The starting design was an antibody Fv directed at a bacterial YlmC/YmxH family sporulation protein. Residues are numbered sequentially along each chain, not by an antibody numbering scheme.

Target sequence: MGCSINELKSKEVINVSDGKRLGFVKDIEVDTDDARLLAITVPGEGGIFARGRDIKIPWACIEHIGDDLIIVNMKNLTPRN

Starting design: VH: QVQLQQSGPELVKPGASVKMSCKASGYDFTYSFIGWVKQRTGQGLEWIGEIFPYNGYTYYNEKFKDKATLTADKSSNTAYMQLSSLTSEDSAVYFCAREEVLERFRTFYWGQGTTVTVSS VL: DIELTQSPASLSASVGETVTITCRASGNIGGYLAWYQQKQGKSPQLLVYKANNLADGVPSRFSGSGSGTQYSLKINSLQPEDFGSYYCQHSLYSNEYTFGGGTKLEIK

Structure prediction before any mutation:
Amino acid sequence: MGCSINELKSKEVINVSDGKRLGFVKDIEVDTDDARLLAITVPGEGGIFARGRDIKIPWACIEHIGDDLIIVNMKNLTPRN
Amino acid sequence: QVQLQQSGPELVKPGASVKMSCKASGYDFTYSFIGWVKQRTGQGLEWIGEIFPYNGYTYYNEKFKDKATLTADKSSNTAYMQLSSLTSEDSAVYFCAREEVLERFRTFYWGQGTTVTVSS
Amino acid sequence: DIELTQSPASLSASVGETVTITCRASGNIGGYLAWYQQKQGKSPQLLVYKANNLADGVPSRFSGSGSGTQYSLKINSLQPEDFGSYYCQHSLYSNEYTFGGGTKLEIK
């Protein structure tokens, strides 16, 4: 069950804990030793018009990768510091 | 072959409540939003709100937060909308729609609509 | 909140004519606008997404254009099946969805 980078970038990320739409996958981080996905990057609340900082979502936070949506659980994604 | 089959027409009295259904097939119901839209005869489209079946999360247009209640049953792939305290202003066709992502843009795939007629 | 203003509200035209329907947004929506066609008694159907992309199966006589706050749907060489209502729609990465007031296209 594989997914191309272009397919991932076409999916909208939804935070299941609050229902917020975090935008579309912007970038991915991989472990080059094992070819494993470490994280995805999204623009966050505000979508395509936001120039704020990107949000890195670790692989462990991803609950489901569907046809249209990527479901994440970001209980601790609330900004710190 | 996405399909959204909505329940049949309703004739109801003022002050009553009505609950309509939207049965989905041909896609992953649990992980897609279902939105609801109102259209009065000869008038435009008004967005009511949405539900995410995975966890039951709902978001309502302010105008409808005291009028509409959205629920979903994952085991039957069915979304529901209940309208309360009906008045003639509530007579309309109500559409459910699957919210789709097409090339990074959200669009609607629509059901056939449920006609509600509030008559004294 | 973004508001969408469509014009005209109604339009009469003959088969074979070319018509243009406009949709103005109250703020910059970056091309994130769709057009739907609704024939009488039917549900809306997607025509155009992201301002200028035709949905699958939509005849090439339809075209969308625009940017920023101004958008148009053009229908070349009207056919009998094109009469009905047309709605623009905007959505962002928020929970809010907005529709224009609609344009009713009638046969002259």

The heavy chain made most of the contacts. Its Phe33, Phe52 and Tyr54 covered a hydrophobic patch formed by target Ile14, Val16, Leu69 and Ile71. Heavy-chain Glu50 and Glu99 formed salt bridges with target Arg21, while heavy-chain Arg98 and Arg106 paired with target Asp68 and Glu12, respectively. Light-chain Tyr32 and Tyr93 rested against target Ile48.

Nothing was measured in the lab: all structures and effects came from computational prediction.

## Light-chain L92K + S94I

Light-chain Leu92 had no consistent target contact, and Ser94 only grazed target Arg21. L92K + S94I pushed predicted binding sharply downward. The complex could not be modelled reliably, so neither the cause nor the responsible mutation was clear.

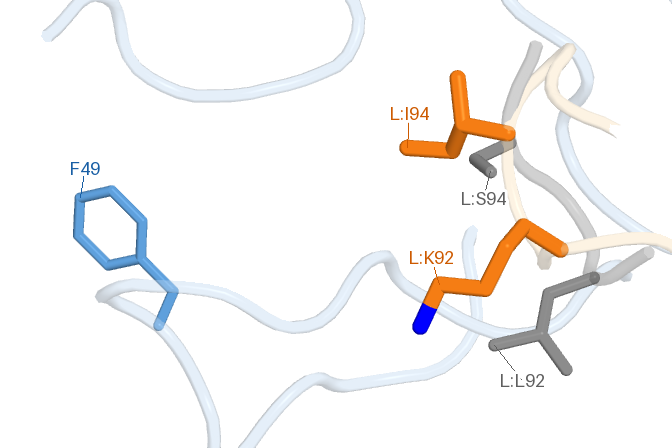
Light-chain L92K + S94I with target Phe49; close-ups show old side chains in gray, new ones in orange and target residues in blue. Here and below, any dashes link polar atoms that lie close in one sampled model; the description keeps to bonds found in a majority of the models.

## Heavy-chain R104L + R106K

Heavy-chain Arg104 hydrogen-bonded to the backbone of target Lys9 and lay against Phe24, while Arg106 bridged to target Glu12 and lay against Arg21. The R104L + R106K mutant was predicted to engage the target far less strongly than the running best did. No dependable pose emerged. Leucine cannot make the side-chain hydrogen bond, and lysine lacks arginine's broad, flat head; either change may have mattered.

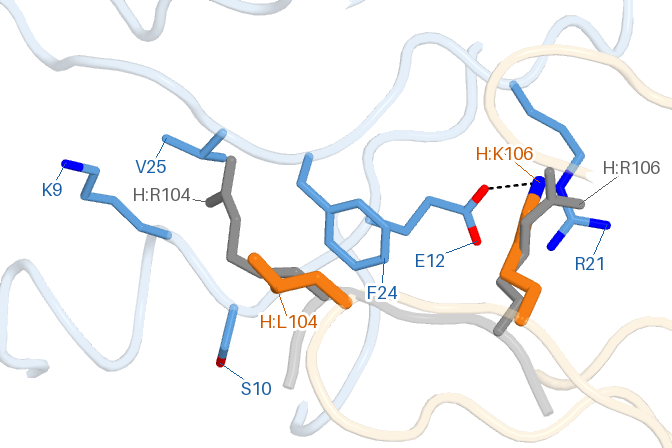
Heavy-chain R104L + R106K with target Lys9, Glu12, Arg21 and Phe24.

## Light-chain L92Y

Light-chain Leu92 made no lasting contact with the target. L92Y appeared to have no real effect on predicted binding. The tyrosine reached target Gly47, Ile48 and Phe49, but extra packing on this loop apparently added little, and the mutation was not kept.

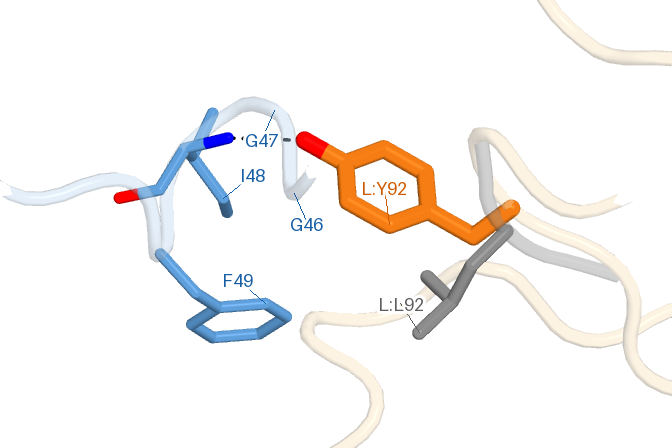
Light-chain L92Y with target Gly47, Ile48 and Phe49.

## Light-chain Y97L

Light-chain Tyr97 brushed target Arg21. Basically, Y97L left predicted binding where it was, and it was set aside. The leucine made no steady contact. Heavy-chain Tyr31 gained packing on target Ile71, while heavy-chain Arg106 lost its bridge to target Glu12 and heavy-chain Glu99 came near that like charge. These shifts may have offset one another.

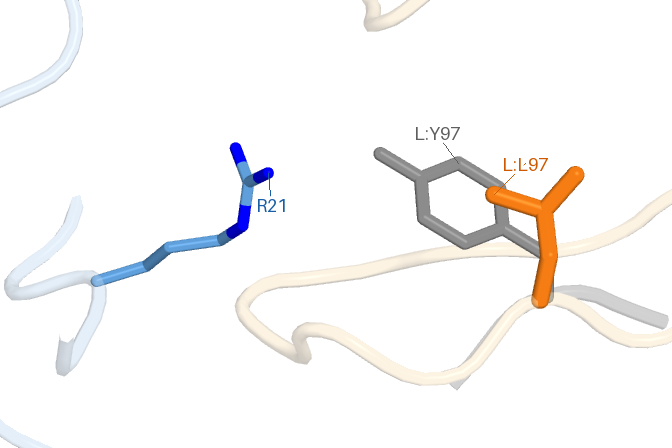
Light-chain Y97L with target Arg21.

## Heavy-chain R98N + light-chain G30L

Heavy-chain Arg98 formed a salt bridge with target Asp68, and light-chain Gly30 skimmed target Phe49. This mutant bound far less strongly than the running best in the prediction. Its placement was uncertain. Losing the charge pair was a plausible cause, as was crowding from a leucine in place of glycine.

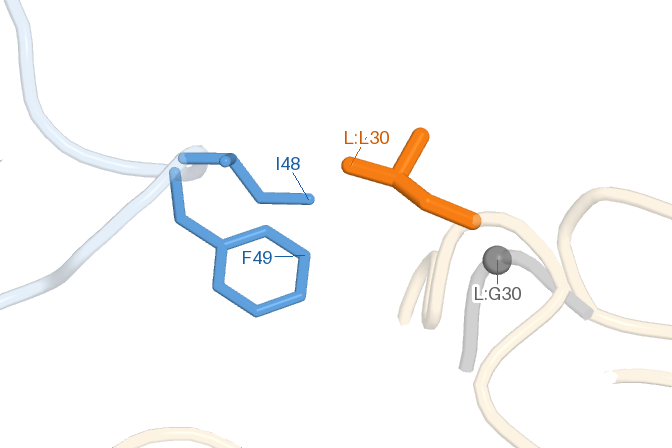
Light-chain G30L with target Ile48 and Phe49.

## Heavy-chain R98N + light-chain S94D

The same heavy-chain arginine, the partner of target Asp68, was replaced along with light-chain Ser94, at the edge of target Arg21. The pair appeared to impair modelled binding severely. Again there was no reliable pose. R98N was common to this mutant and the previous one, which suggested that the salt bridge mattered, but Ser94 had also changed in the first mutant, and neither position was tested alone.

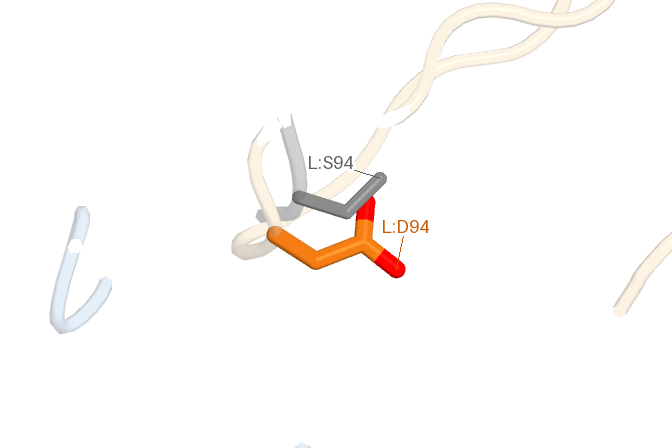
Light-chain S94D, with no target residue close enough to be drawn.

## Heavy-chain E100R + light-chain N28R

Heavy-chain Glu100 made marginal contact with target Asp68, as did light-chain Asn28 with target Phe49. Together, the mutations moved predicted binding essentially nowhere and were not retained. Heavy-chain Arg100 bridged to Asp68, while light-chain Arg28 found no stable partner. Since heavy-chain Arg98 already paired with that aspartate, a second bridge may have been redundant.

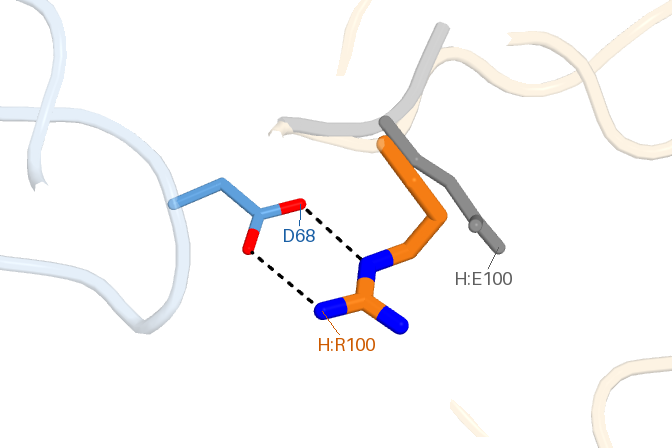
Heavy-chain E100R with target Asp68.

## Light-chain Y93G

Light-chain Tyr93 packed against target Ile48. The Y93G mutant was predicted to engage the target more strongly than the running best did, and it took over that role. The glycine made only glancing contact with target Gly46, so new packing at this position did not explain the gain. Removing the ring may have relieved crowding or let CDR-L3 settle more comfortably.

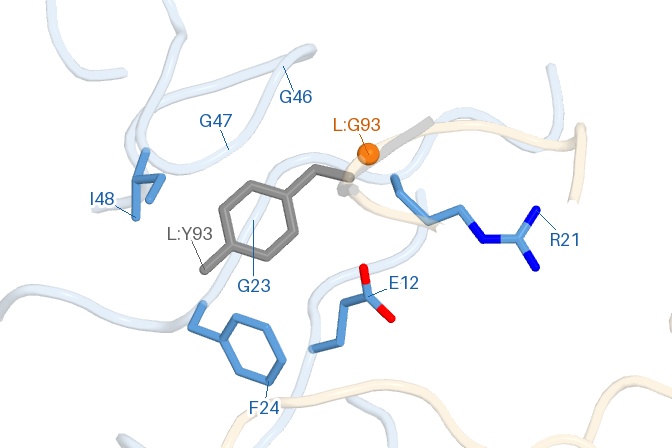
Light-chain Y93G with target Arg21, Phe24, Gly46, Gly47 and Ile48.

## Heavy-chain S32I

Heavy-chain Ser32 lightly touched target Leu69. S32I appeared to impair predicted binding greatly. With no trustworthy pose, the reason could only be guessed: a bulky, branched side chain may not have fitted here, or may have distorted CDR-H1.

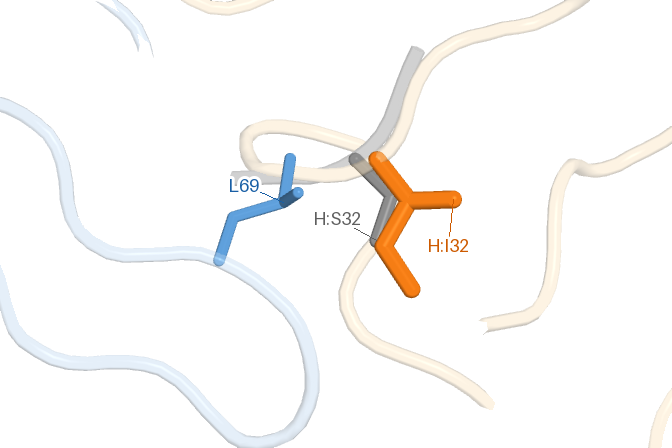
Heavy-chain S32I with target Leu69.

## Heavy-chain F52L + V101I

Heavy-chain Phe52 lay on target Leu69 and Ile71. Heavy-chain Val101 packed against target Phe24 and Asp68, with a backbone hydrogen bond to the latter. F52L + V101I pushed predicted binding upward, and both were carried forward. Ile101 kept the valine's contacts, Leu52 only brushed target Val16, Leu69 and Ile71, and light-chain Tyr97 gained a hydrogen bond to target Arg21. The exchange of bulk may have seated the Fv better, but the two contributions could not be separated.

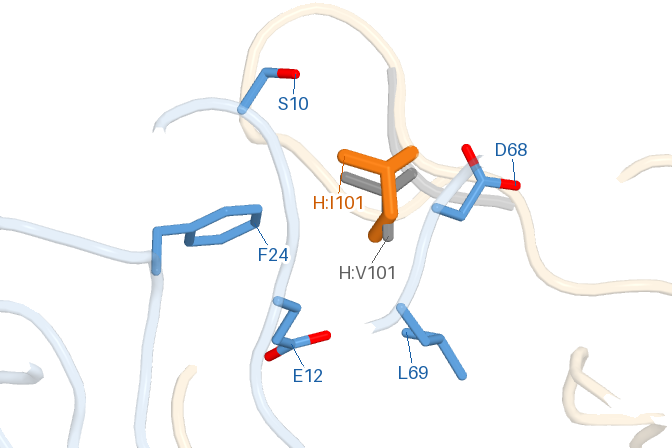
Heavy-chain V101I with target Glu12, Phe24, Asp68 and Leu69.

## Heavy-chain T107V + light-chain N95L

Heavy-chain Thr107 had no regular target contact, whereas light-chain Asn95 hydrogen-bonded to the backbone of target Gly19. The mutant was expected to bind less strongly than the running best. Neither new residue held a contact. Leucine could not replace the amide's hydrogen bond, a likely cost, although an indirect effect of T107V was also possible.

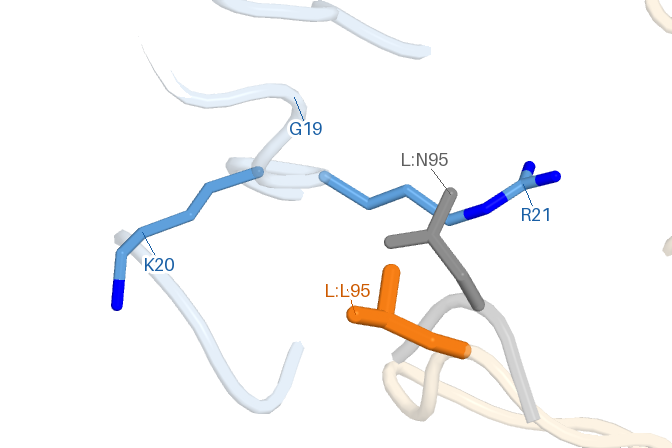
Light-chain N95L with target Gly19, Lys20 and Arg21.

## Heavy-chain F33L

Heavy-chain Phe33 sat against target Ile14, Arg21 and Leu69. F33L appeared to make little difference to computed binding, and the running best stood. The leucine retained only Leu69. Heavy-chain Tyr31 and Leu52 gained packing on target Ile71, while heavy-chain Tyr54 lost its packing on target Val16 and Asn55 its hydrogen bond to that residue's backbone. The grip seemed to have shifted across the hydrophobic patch at no net cost.

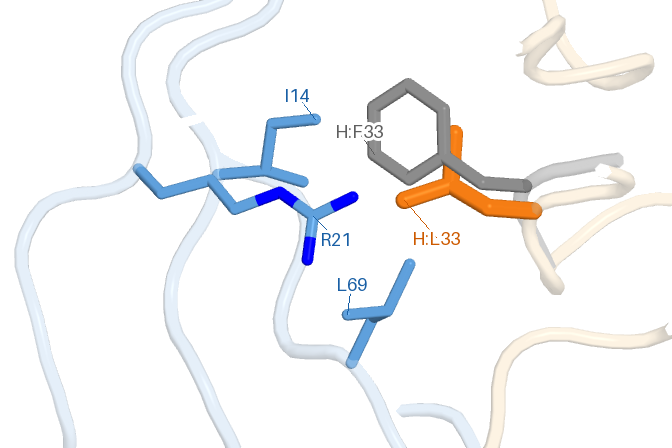
Heavy-chain F33L with target Ile14, Arg21 and Leu69.

## Heavy-chain R106D

Heavy-chain Arg106 packed on target Glu12 and Arg21, bridging to the first despite sharing a charge with the second. R106D drove predicted binding steeply downward. The aspartate bridged to Arg21 but sat near the like charge of Glu12, and heavy-chain Ile101 lost its backbone hydrogen bond to target Asp68. Arg21 already had two acidic partners, so a third probably could not repay the repulsion and lost packing.

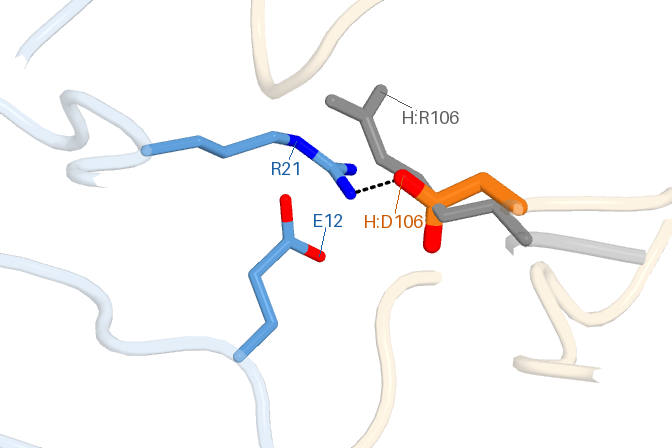
Heavy-chain R106D with target Glu12 and Arg21.

## Heavy-chain R106Q

Heavy-chain Arg106, lying against target Glu12 and Arg21, was next exchanged for a neutral residue. The R106Q mutant engaged the target less strongly than the running best in the model. Glutamine hydrogen-bonded to Glu12, but the packing was gone, as was the bond from heavy-chain Ile101 to target Asp68. The drop was milder than with aspartate, suggesting that charge mattered. Because Y97L had lost the Glu12 bridge without penalty, arginine's length and packing probably counted too.

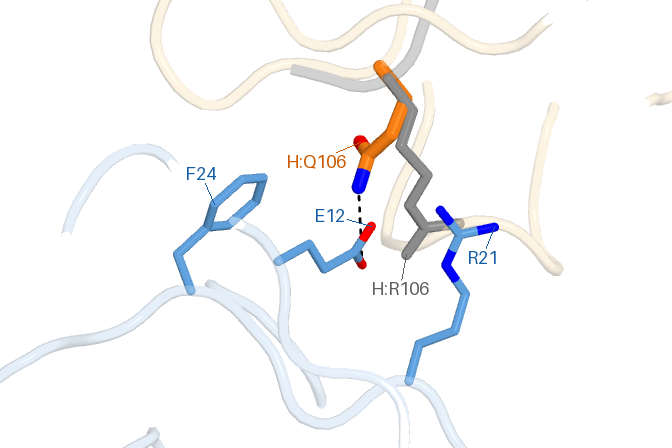
Heavy-chain R106Q with target Glu12, Arg21 and Phe24.

## Heavy-chain F33L + F105T

Heavy-chain Phe33 contacted target Ile14, Arg21 and Leu69, while Phe105 only grazed target Phe24. F33L + F105T appeared to improve predicted binding, and the mutant became the running best. Thr105 made no steady contact, and the shift from target Val16 toward Ile71 seen with F33L recurred. Heavy-chain Ile101 gained packing on target Glu12, and heavy-chain Tyr57 lost a hydrogen bond to the backbone of target Asp18. Since F33L alone had been neutral, the gain pointed to F105T, by itself or with Leu33, perhaps because a smaller residue let CDR-H3 sit closer.

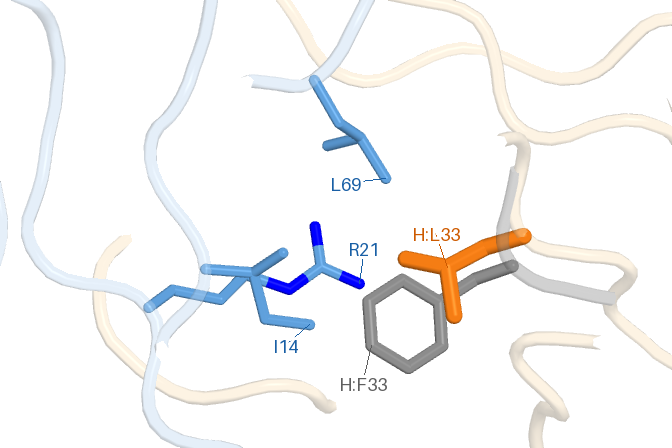
Heavy-chain F33L with target Ile14, Arg21 and Leu69.

## Light-chain L92Y revisited

By this stage, light-chain Leu92 packed against target Ile48 and Phe49. L92Y pushed predicted binding neither up nor down, and it was not adopted. This time the tyrosine had no consistent contact. With the earlier test, this suggested that packing from this position contributed little.

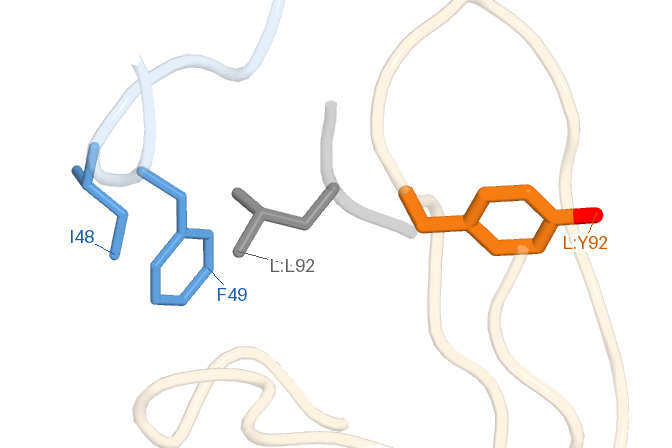
Light-chain L92Y with target Ile48 and Phe49.

## Light-chain I29F + N95D

Light-chain Ile29 skimmed target Phe49, and Asn95 now only brushed target Gly19 and Arg21. The I29F + N95D mutant was predicted to bind less strongly than the running best. Light-chain Phe29 remained peripheral, and Asp95 found no partner. Heavy-chain Tyr57 regained packing and a backbone hydrogen bond at target Asp18, but heavy-chain Arg104 lost its bond to the backbone of target Val25. Both mutants replacing Asn95 fared worse, hinting that its amide was useful, though each carried a second mutation.

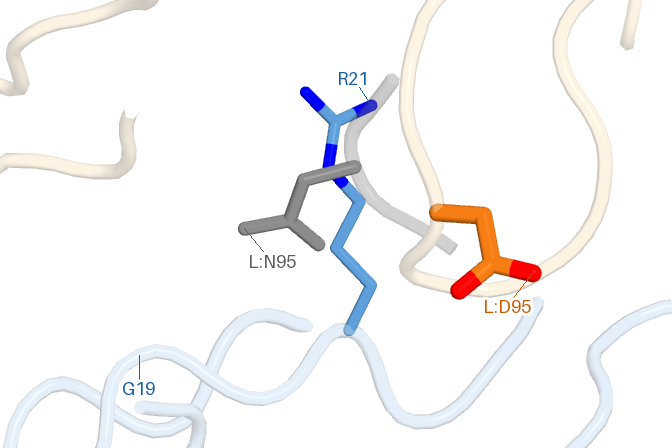
Light-chain N95D with target Gly19 and Arg21.

## The final design

The best design combined light-chain Y93G with heavy-chain F33L, F52L, V101I and F105T. Its interface was modelled with confidence, and its predicted binding was far better than that of the start.

Final design: VH: QVQLQQSGPELVKPGASVKMSCKASGYDFTYSLIGWVKQRTGQGLEWIGEILPYNGYTYYNEKFKDKATLTADKSSNTAYMQLSSLTSEDSAVYFCAREEILERTRTFYWGQGTTVTVSS VL: DIELTQSPASLSASVGETVTITCRASGNIGGYLAWYQQKQGKSPQLLVYKANNLADGVPSRFSGSGSGTQYSLKINSLQPEDFGSYYCQHSLGSNEYTFGGGTKLEIK

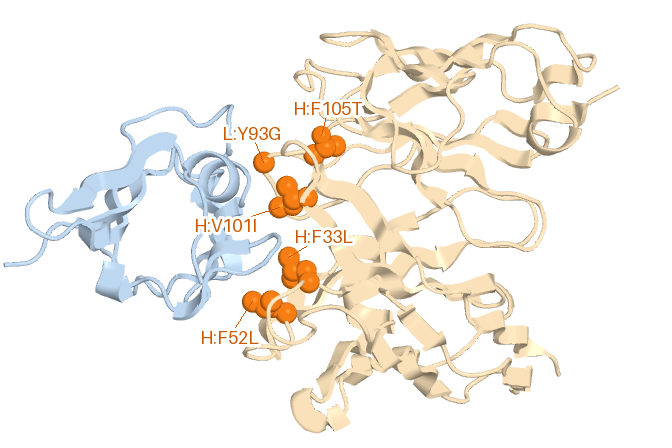
The final complex, with the target in pale blue, the binder in pale orange and side chains that differ from the start as orange spheres.

## What the target wants

The predictions favored a charged core carried by the heavy chain: Glu50 and Glu99 against target Arg21, Arg106 against Glu12, Arg98 against Asp68, and Arg104 reaching the backbone of Lys9 and Val25. Of these, only Arg106 was tested alone, and it outperformed both neutral and acidic replacements.

Around that core, they favored moderately sized hydrophobic residues: heavy-chain Ile101 on target Phe24, Leu33 on Leu69, and Leu52 on Ile71, flanked by Tyr31 and Tyr54. Light-chain Tyr32 and Leu92 covered target Ile48. Every predicted improvement included swapping an aromatic residue for a smaller one, although such swaps alone were sometimes neutral.

The models argued against bulk at heavy-chain 32, an acid at heavy-chain 106 and, more tentatively, replacing heavy-chain Arg98 or Arg104, or light-chain Ser94 or Asn95. Extra contacts alone, whether on the target's Ile48 loop or at Asp68, brought no predicted gain.